Scientist: The target is an ArsC family reductase from a Xanthomonadales bacterium, and the binder is a nanobody.

Target sequence: MKIFGIKNCDKIKKTILWCAQNQRMCYFHDYRVDGTDEELLNHFLKQHPLEELINKKSTTWRNLSDHEKSNLNKNLVINNPTLLIRPIVENNGEITIGFFPEKW

Starting nanobody: EVQLVESGGGLVQTGDSLRLSCAASGSTSRIFTMAWFRQAPGKQRELVARVDFEGIISYADFAKVRFTISRDTAKQTVYLQMSSLRPEDTAVYYCAVNARFNQYWGQGTQVTVSS

The two are predicted to dock like this:
Amino acid sequence: MKIFGIKNCDKIKKTILWCAQNQRMCYFHDYRVDGTDEELLNHFLKQHPLEELINKKSTTWRNLSDHEKSNLNKNLVINNPTLLIRPIVENNGEITIGFFPEKW
Amino acid sequence: EVQLVESGGGLVQTGDSLRLSCAASGSTSRIFTMAWFRQAPGKQRELVARVDFEGIISYADFAKVRFTISRDTAKQTVYLQMSSLRPEDTAVYYCAVNARFNQYWGQGTQVTVSS
């Protein structure tokens, strides 16, 4: 099971704890420390459109210009990885956006 | 690439203790989870215990009381202390790690517990 997010996020801490409680072999990828690149985004885009990956409640999103919001693209996310929802979870090939343990 | 080498298996008697070791080498800087699994003859491989990079530990129900997992992060080594061994603990014990995009396995070490 692969967990994608930001280490200090409360939902990431909850997801890592869930892995321990459910005896799962989990891997955590930090968007900032381990990187966010086109390969990672293309992997998510196989199952979810780019708009579904975006945390519109983030300060990063709110600070974007109207032009940037209207022209959301992979490069914008690569340069601003805090736009991404956390957690994103991959389990048995299925990618879920957000904390949904019933699907894991 | 990560290579895993288990050691410390052998033939012991019921009630004995045994300590397994697993040393990780190669590209070890990105190991997130280290674990012990076991496989008895005719059975599926099952989790015994796991520890993540933050030190959070969990055990299978059969292992909670009698087994202790620990890790030495400096040596990239994980240990399994087994106490009060029973014949049903007879299995090949495998070390496993999750690192980035891959899961790596050792070749296994045999533990045989006689009555």

Where is the site?

Colleague: It spans the target's helix around Ala20, the loop containing Met25, and nearby strands and loops. Numbering runs sequentially along each chain, without an antibody scheme. Every effect comes from comparing modelled interfaces, so structures and outcomes are computed rather than measured.

Scientist: The starting nanobody is our working design. Its CDR2 Glu54 grazes target Lys7. Would p.Glu54Leu change binding?

Colleague: No, the prediction is essentially unchanged. Leucine rests against target Ile16 instead, apparently trading one minor contact for another.

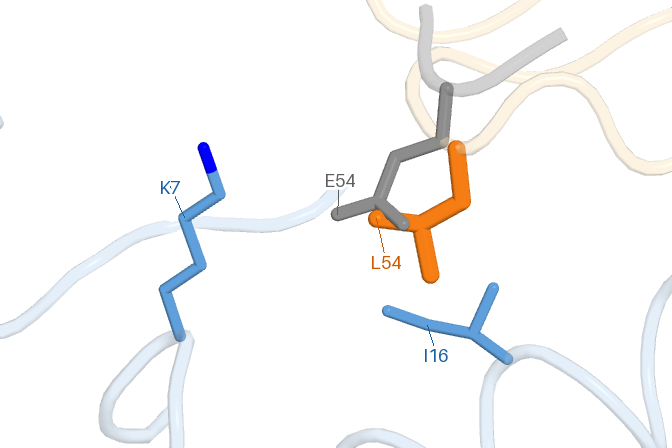
The replacement p.Glu54Leu near target Lys7 and Ile16, with the old side chain gray, the new one orange and target residues blue. These views use one predicted model apiece and draw its polar contacts as dashes; the description keeps to bonds found in a majority of the models.

Scientist: The backbone of CDR2 Tyr59 hydrogen-bonds to target Gln23. Would the p.Tyr59Phe variant bind better or worse?

Colleague: Neither; it is predicted to bind about the same. The backbone bond survives, and the hydroxyl seems dispensable.

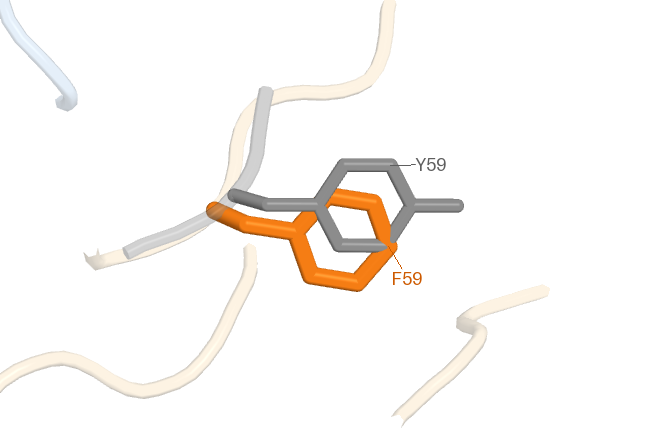
The replacement p.Tyr59Phe, with no target residue near enough to draw.

Scientist: CDR3 Phe101 just brushes target Lys2. How would p.Phe101Thr change the interaction?

Colleague: It is expected to weaken it. No reliable pose emerges, though a short polar side chain may offer too little hydrophobic surface.

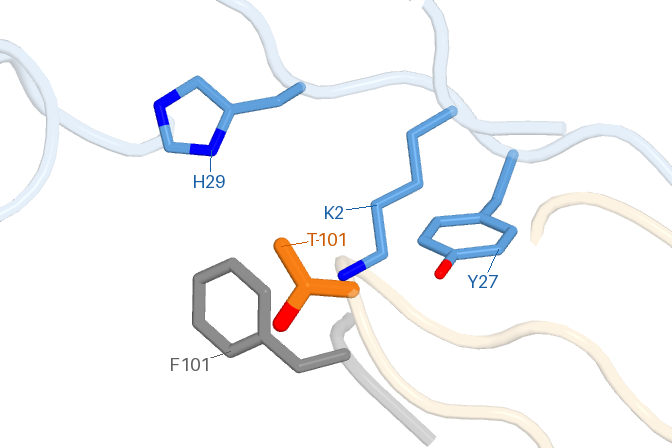
The replacement p.Phe101Thr with target Lys2, Tyr27 and His29.

Scientist: CDR1 Ala35 lies against target Met25. Does the p.Ala35Ser variant bind less well?

Colleague: Yes, far less well in the prediction, with no dependable arrangement of the complex. A hydroxyl beside the greasy methionine might lose its water without gaining a partner.

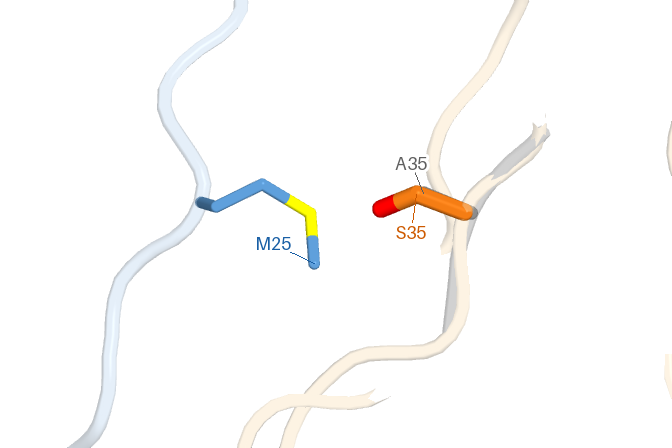
The replacement p.Ala35Ser overlaid on the working design's pose, beside target Met25.

Scientist: CDR3 Ala96 lightly touches that same methionine. What happens to binding with p.Ala96Asp?

Colleague: Predicted binding drops sharply, and the pose becomes uncertain. Aspartate probably brings both bulk and charge into a cramped, nonpolar space.

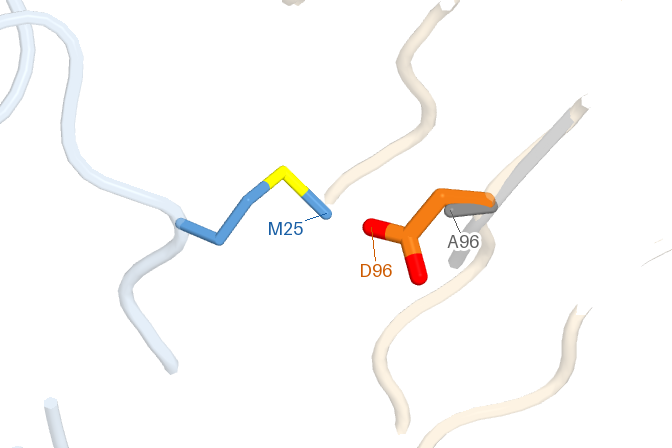
The replacement p.Ala96Asp overlaid on the working design's pose, beside target Met25.

Scientist: Does p.Ala96Leu, at that same light contact, favour binding or disfavour it?

Colleague: It strongly disfavours modelled binding, again without a trustworthy pose. Since charged and hydrophobic replacements both fare badly, I infer that room is limited.

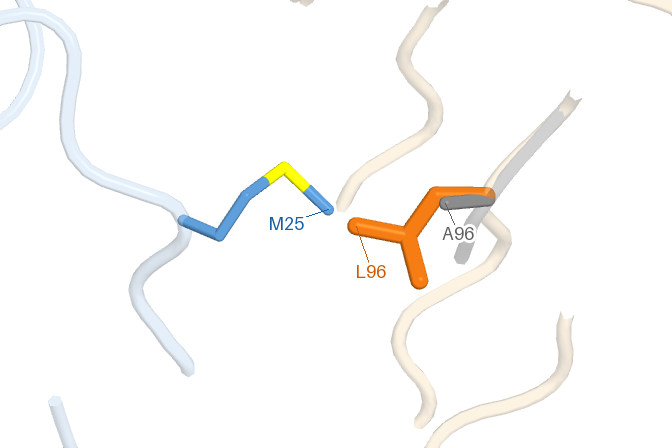
The replacement p.Ala96Leu overlaid on the working design's pose, beside target Met25.

Scientist: Back to binder Glu54, at the fringe of target Lys7. Would p.Glu54Asp make any difference?

Colleague: Essentially none is predicted. Aspartate forms a salt bridge with Lys7, and binder Thr33 gains a backbone-to-backbone hydrogen bond with target Cys26. Competition from water may explain why the bridge adds so little.

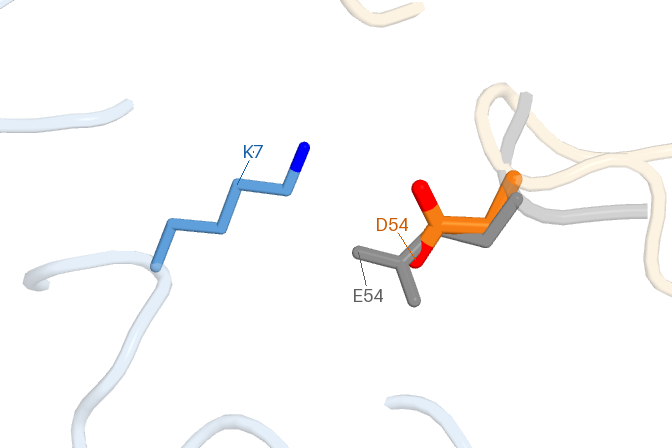
The replacement p.Glu54Asp with target Lys7.

Scientist: Binder Tyr59 holds target Gln23 through its backbone. Would the p.Tyr59Gly variant be better or worse?

Colleague: Far worse in the prediction, with no settled pose. Glycine can still make backbone bonds, so contacts alone don't explain it. The ring shared by tyrosine and phenylalanine may steady this stretch of the nanobody.

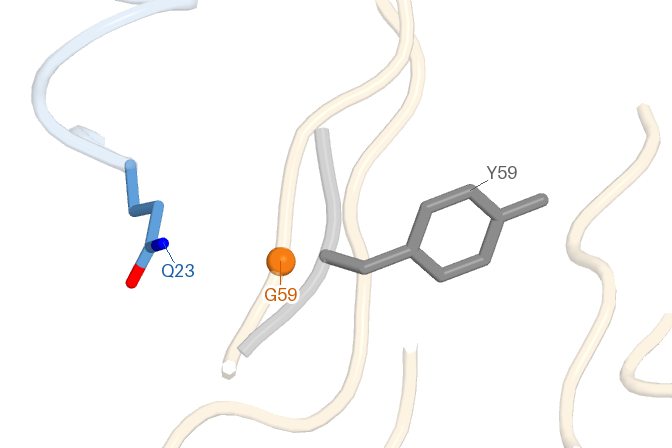
The replacement p.Tyr59Gly overlaid on the working design's pose, near target Gln23.

Scientist: CDR1 Thr33 presses on target Met25 and hydrogen-bonds to the backbone of target Cys26. How would p.Thr33Gly affect the interaction?

Colleague: It is predicted to weaken it greatly, leaving the docking unresolved. Removing the side chain probably opens a gap and loosens the loop.

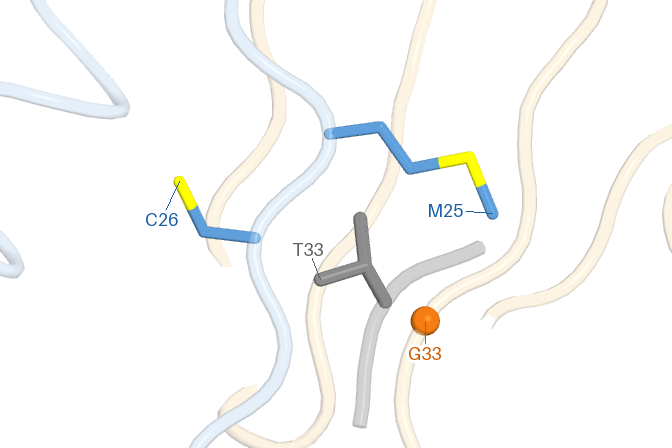
The replacement p.Thr33Gly with target Met25 and Cys26.

Scientist: CDR2 Ser58 sits against target Ala20 and hydrogen-bonds to its backbone. Does the p.Ser58Leu variant bind less well?

Colleague: Yes, much less well by prediction, and it has no convincing pose. Leucine lacks the hydroxyl and likely crowds the target's helix.

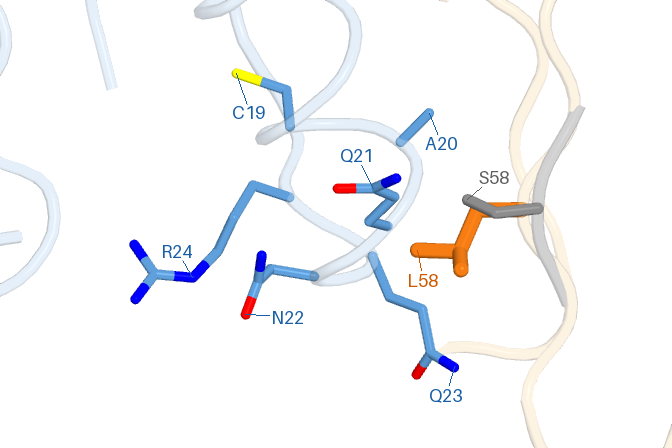
The replacement p.Ser58Leu overlaid on the working design's pose, near target Cys19 through Arg24.

Scientist: Suppose p.Thr33Trp goes where threonine meets target Met25 and Cys26. What happens to binding?

Colleague: Computed binding falls steeply, with no reliable placement. The indole is probably too large, while glycine presumably leaves the space empty.

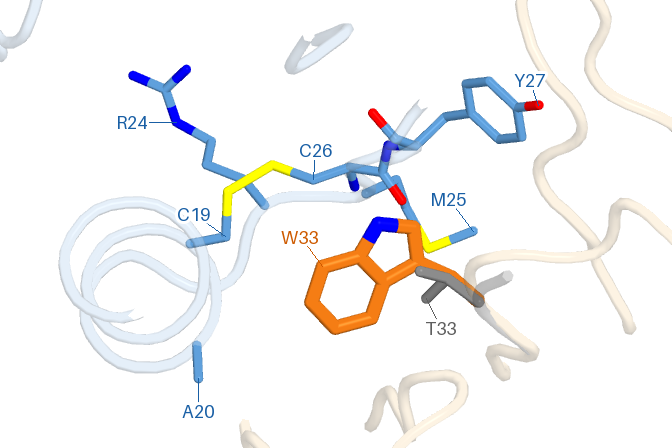
The replacement p.Thr33Trp overlaid on the working design's pose, near target Ala20, Met25, Cys26 and Tyr27.

Scientist: Does p.Ser58Thr, where serine bonds to target Ala20, favour binding or disfavour it?

Colleague: It heavily disfavours predicted binding, and the pose is doubtful. Threonine retains a hydroxyl, so together with leucine this suggests that even one extra methyl is too much.

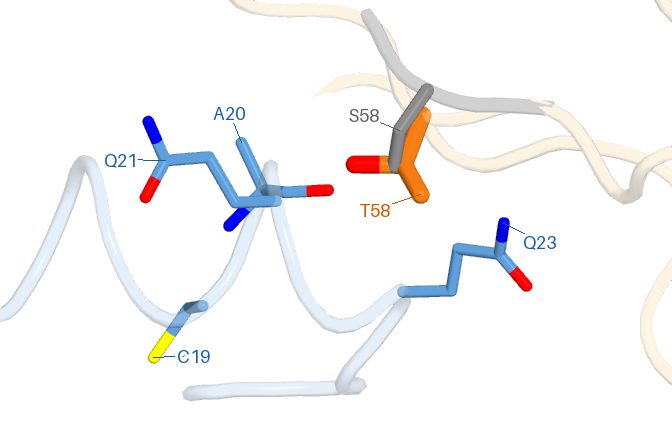
The replacement p.Ser58Thr overlaid on the working design's pose, near target Cys19, Ala20, Gln21 and Gln23.

Scientist: CDR1 Phe32 leans on target Tyr27 and Phe28. Would p.Phe32Asn alter binding?

Colleague: No, hardly at all in the prediction. Asparagine still meets Tyr27 and hydrogen-bonds to the backbone of Phe28, which may offset the lost ring.

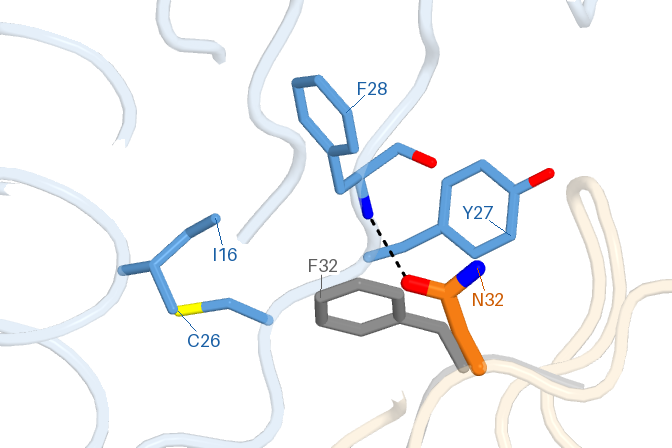
The replacement p.Phe32Asn with target Ile16, Cys26, Tyr27 and Phe28.

Scientist: Binder Phe101 only skims target Lys2. Would the p.Phe101Pro variant bind better or worse?

Colleague: Worse, the prediction says, without a clear pose. Like threonine, proline has little reach, and it may also constrain the CDR3 loop.

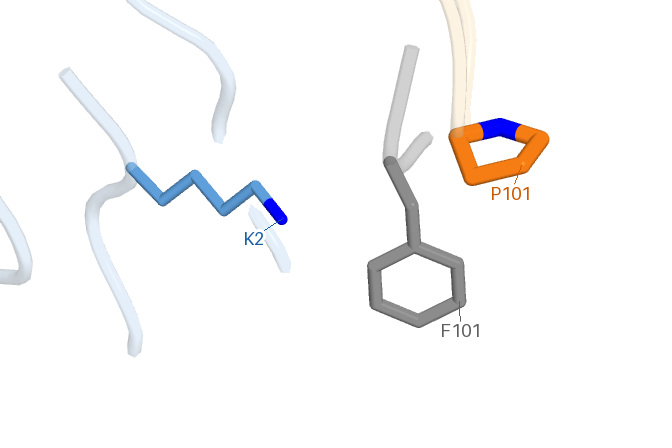
The replacement p.Phe101Pro with target Lys2.

Scientist: How would p.Phe32Ala change the interaction, where the ring meets target Tyr27 and Phe28?

Colleague: It is expected to weaken it, and the docking is uncertain. Alanine presumably supplies neither phenylalanine's broad surface nor asparagine's compensating bond.

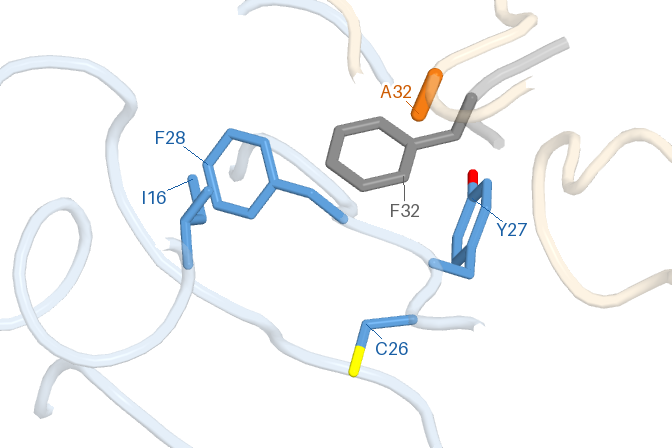
The replacement p.Phe32Ala with target Ile16, Cys26, Tyr27 and Phe28.

Scientist: Take binder Thr33, against target Met25 and bonded to target Cys26. Does the p.Thr33Ile variant bind less well?

Colleague: No, it is predicted to bind far better, and it becomes the working design. Isoleucine gives up the hydrogen bond but nestles against both Met25 and Cys26. It is branched like threonine and more hydrophobic, and probably fills a space that suits neither glycine nor tryptophan.

The surroundings shift too. Binder Arg30, Arg50 and Ile56 gain contact with target Val33, Met25 and Leu17, respectively. Binder Arg50 loses its bond to target Arg24's backbone, while binder Asn98 and Arg100 stop packing against target Met25 and Tyr27, respectively.

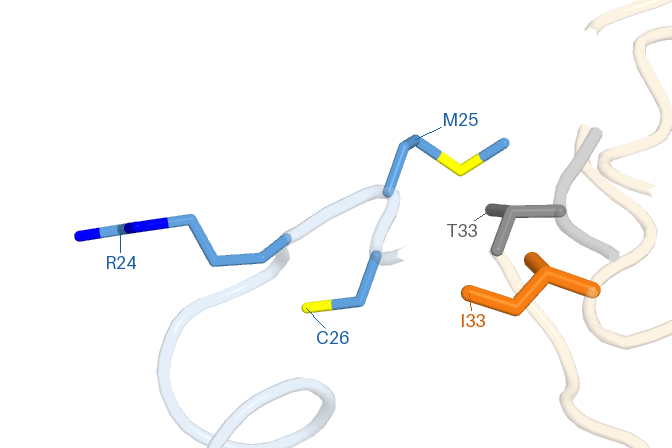
The replacement p.Thr33Ile with target Arg24, Met25 and Cys26.

Scientist: In this working design, binder Phe101 rests on target Lys2, Phe4, Tyr27 and His29. What happens with p.Phe101Leu?

Colleague: Predicted binding increases, so this replacement joins the working design. Leucine keeps Lys2, Phe4 and His29 but leaves Tyr27, so added contacts aren't the explanation. It may fit more easily than a rigid ring while retaining the hydrophobic reach that threonine and proline lack, though those variants have Thr33.

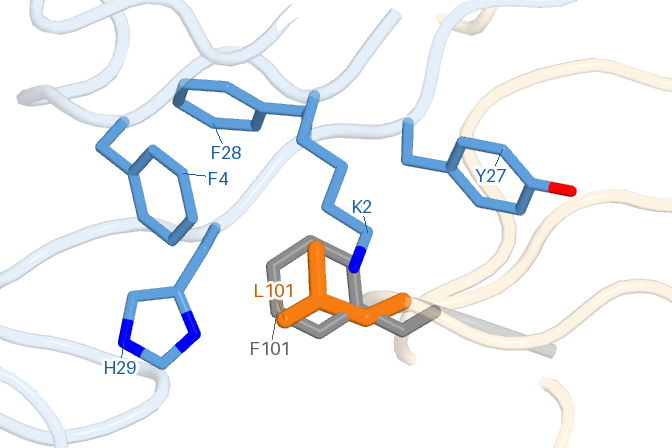
The replacement p.Phe101Leu with target Lys2, Phe4, Tyr27, Phe28 and His29.

Scientist: CDR3 Gln103 lies against target Tyr27. Does p.Gln103Leu favour binding or disfavour it?

Colleague: It strongly disfavours predicted binding, so glutamine stays. Leucine still meets Tyr27, but binder Phe53 loses target Phe28, binder Ile56 loses target Leu17, and binder Asn98 loses its bond to target Met25's backbone. Such scattered losses suggest that the whole nanobody shifts.

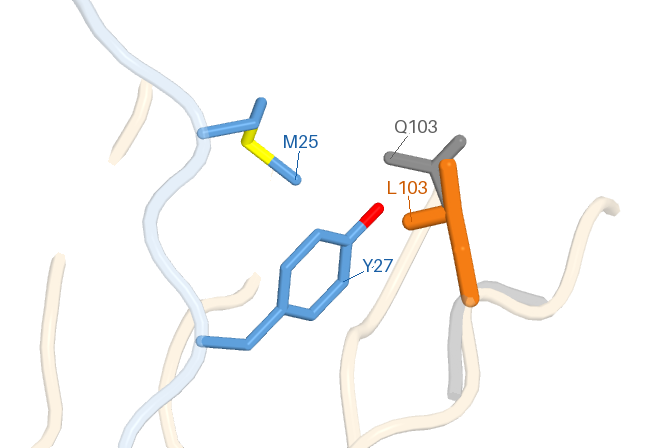
The replacement p.Gln103Leu with target Met25 and Tyr27.

Scientist: Which design comes out best overall?

Colleague: The one carrying p.Thr33Ile + p.Phe101Leu, which has a confidently modelled interface and is predicted to bind far better than the start.

Final nanobody: EVQLVESGGGLVQTGDSLRLSCAASGSTSRIFIMAWFRQAPGKQRELVARVDFEGIISYADFAKVRFTISRDTAKQTVYLQMSSLRPEDTAVYYCAVNARLNQYWGQGTQVTVSS

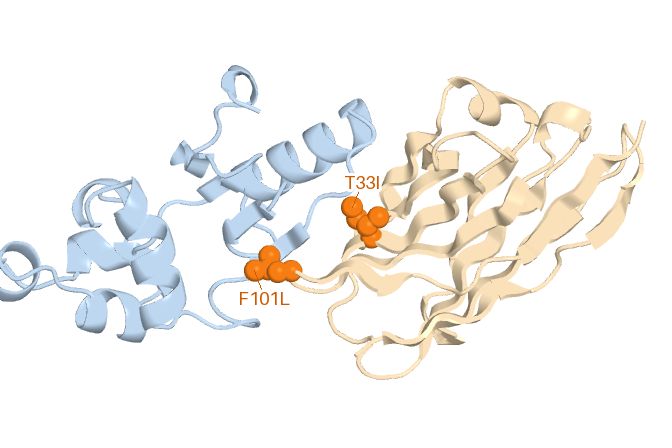
The final complex, with the target pale blue, the binder pale orange and the side chains of p.Thr33Ile + p.Phe101Leu as orange spheres.

Scientist: So what does this target want from a binder?

Colleague: The predictions favour a snug, nonpolar cradle for target Met25, with isoleucine at binder position 33 and alanines at 35 and 96. Binder Phe37 and Arg50 also line it, though neither is varied here. Against the target's helix they favour little Ser58, backed by an aromatic at 59. On the target's strands they favour leucine at 101, glutamine at 103, and phenylalanine or the hydrogen-bonding asparagine at 32. Binder position 54 appears tolerant.

They argue against extra bulk at binder positions 58 and 96, a hydroxyl at 35, glycine at 33 or 59, tryptophan at 33, short side chains like alanine at 32 or threonine and proline at 101, and leucine at 103. Hydrophobicity seems to help only where the shape fits.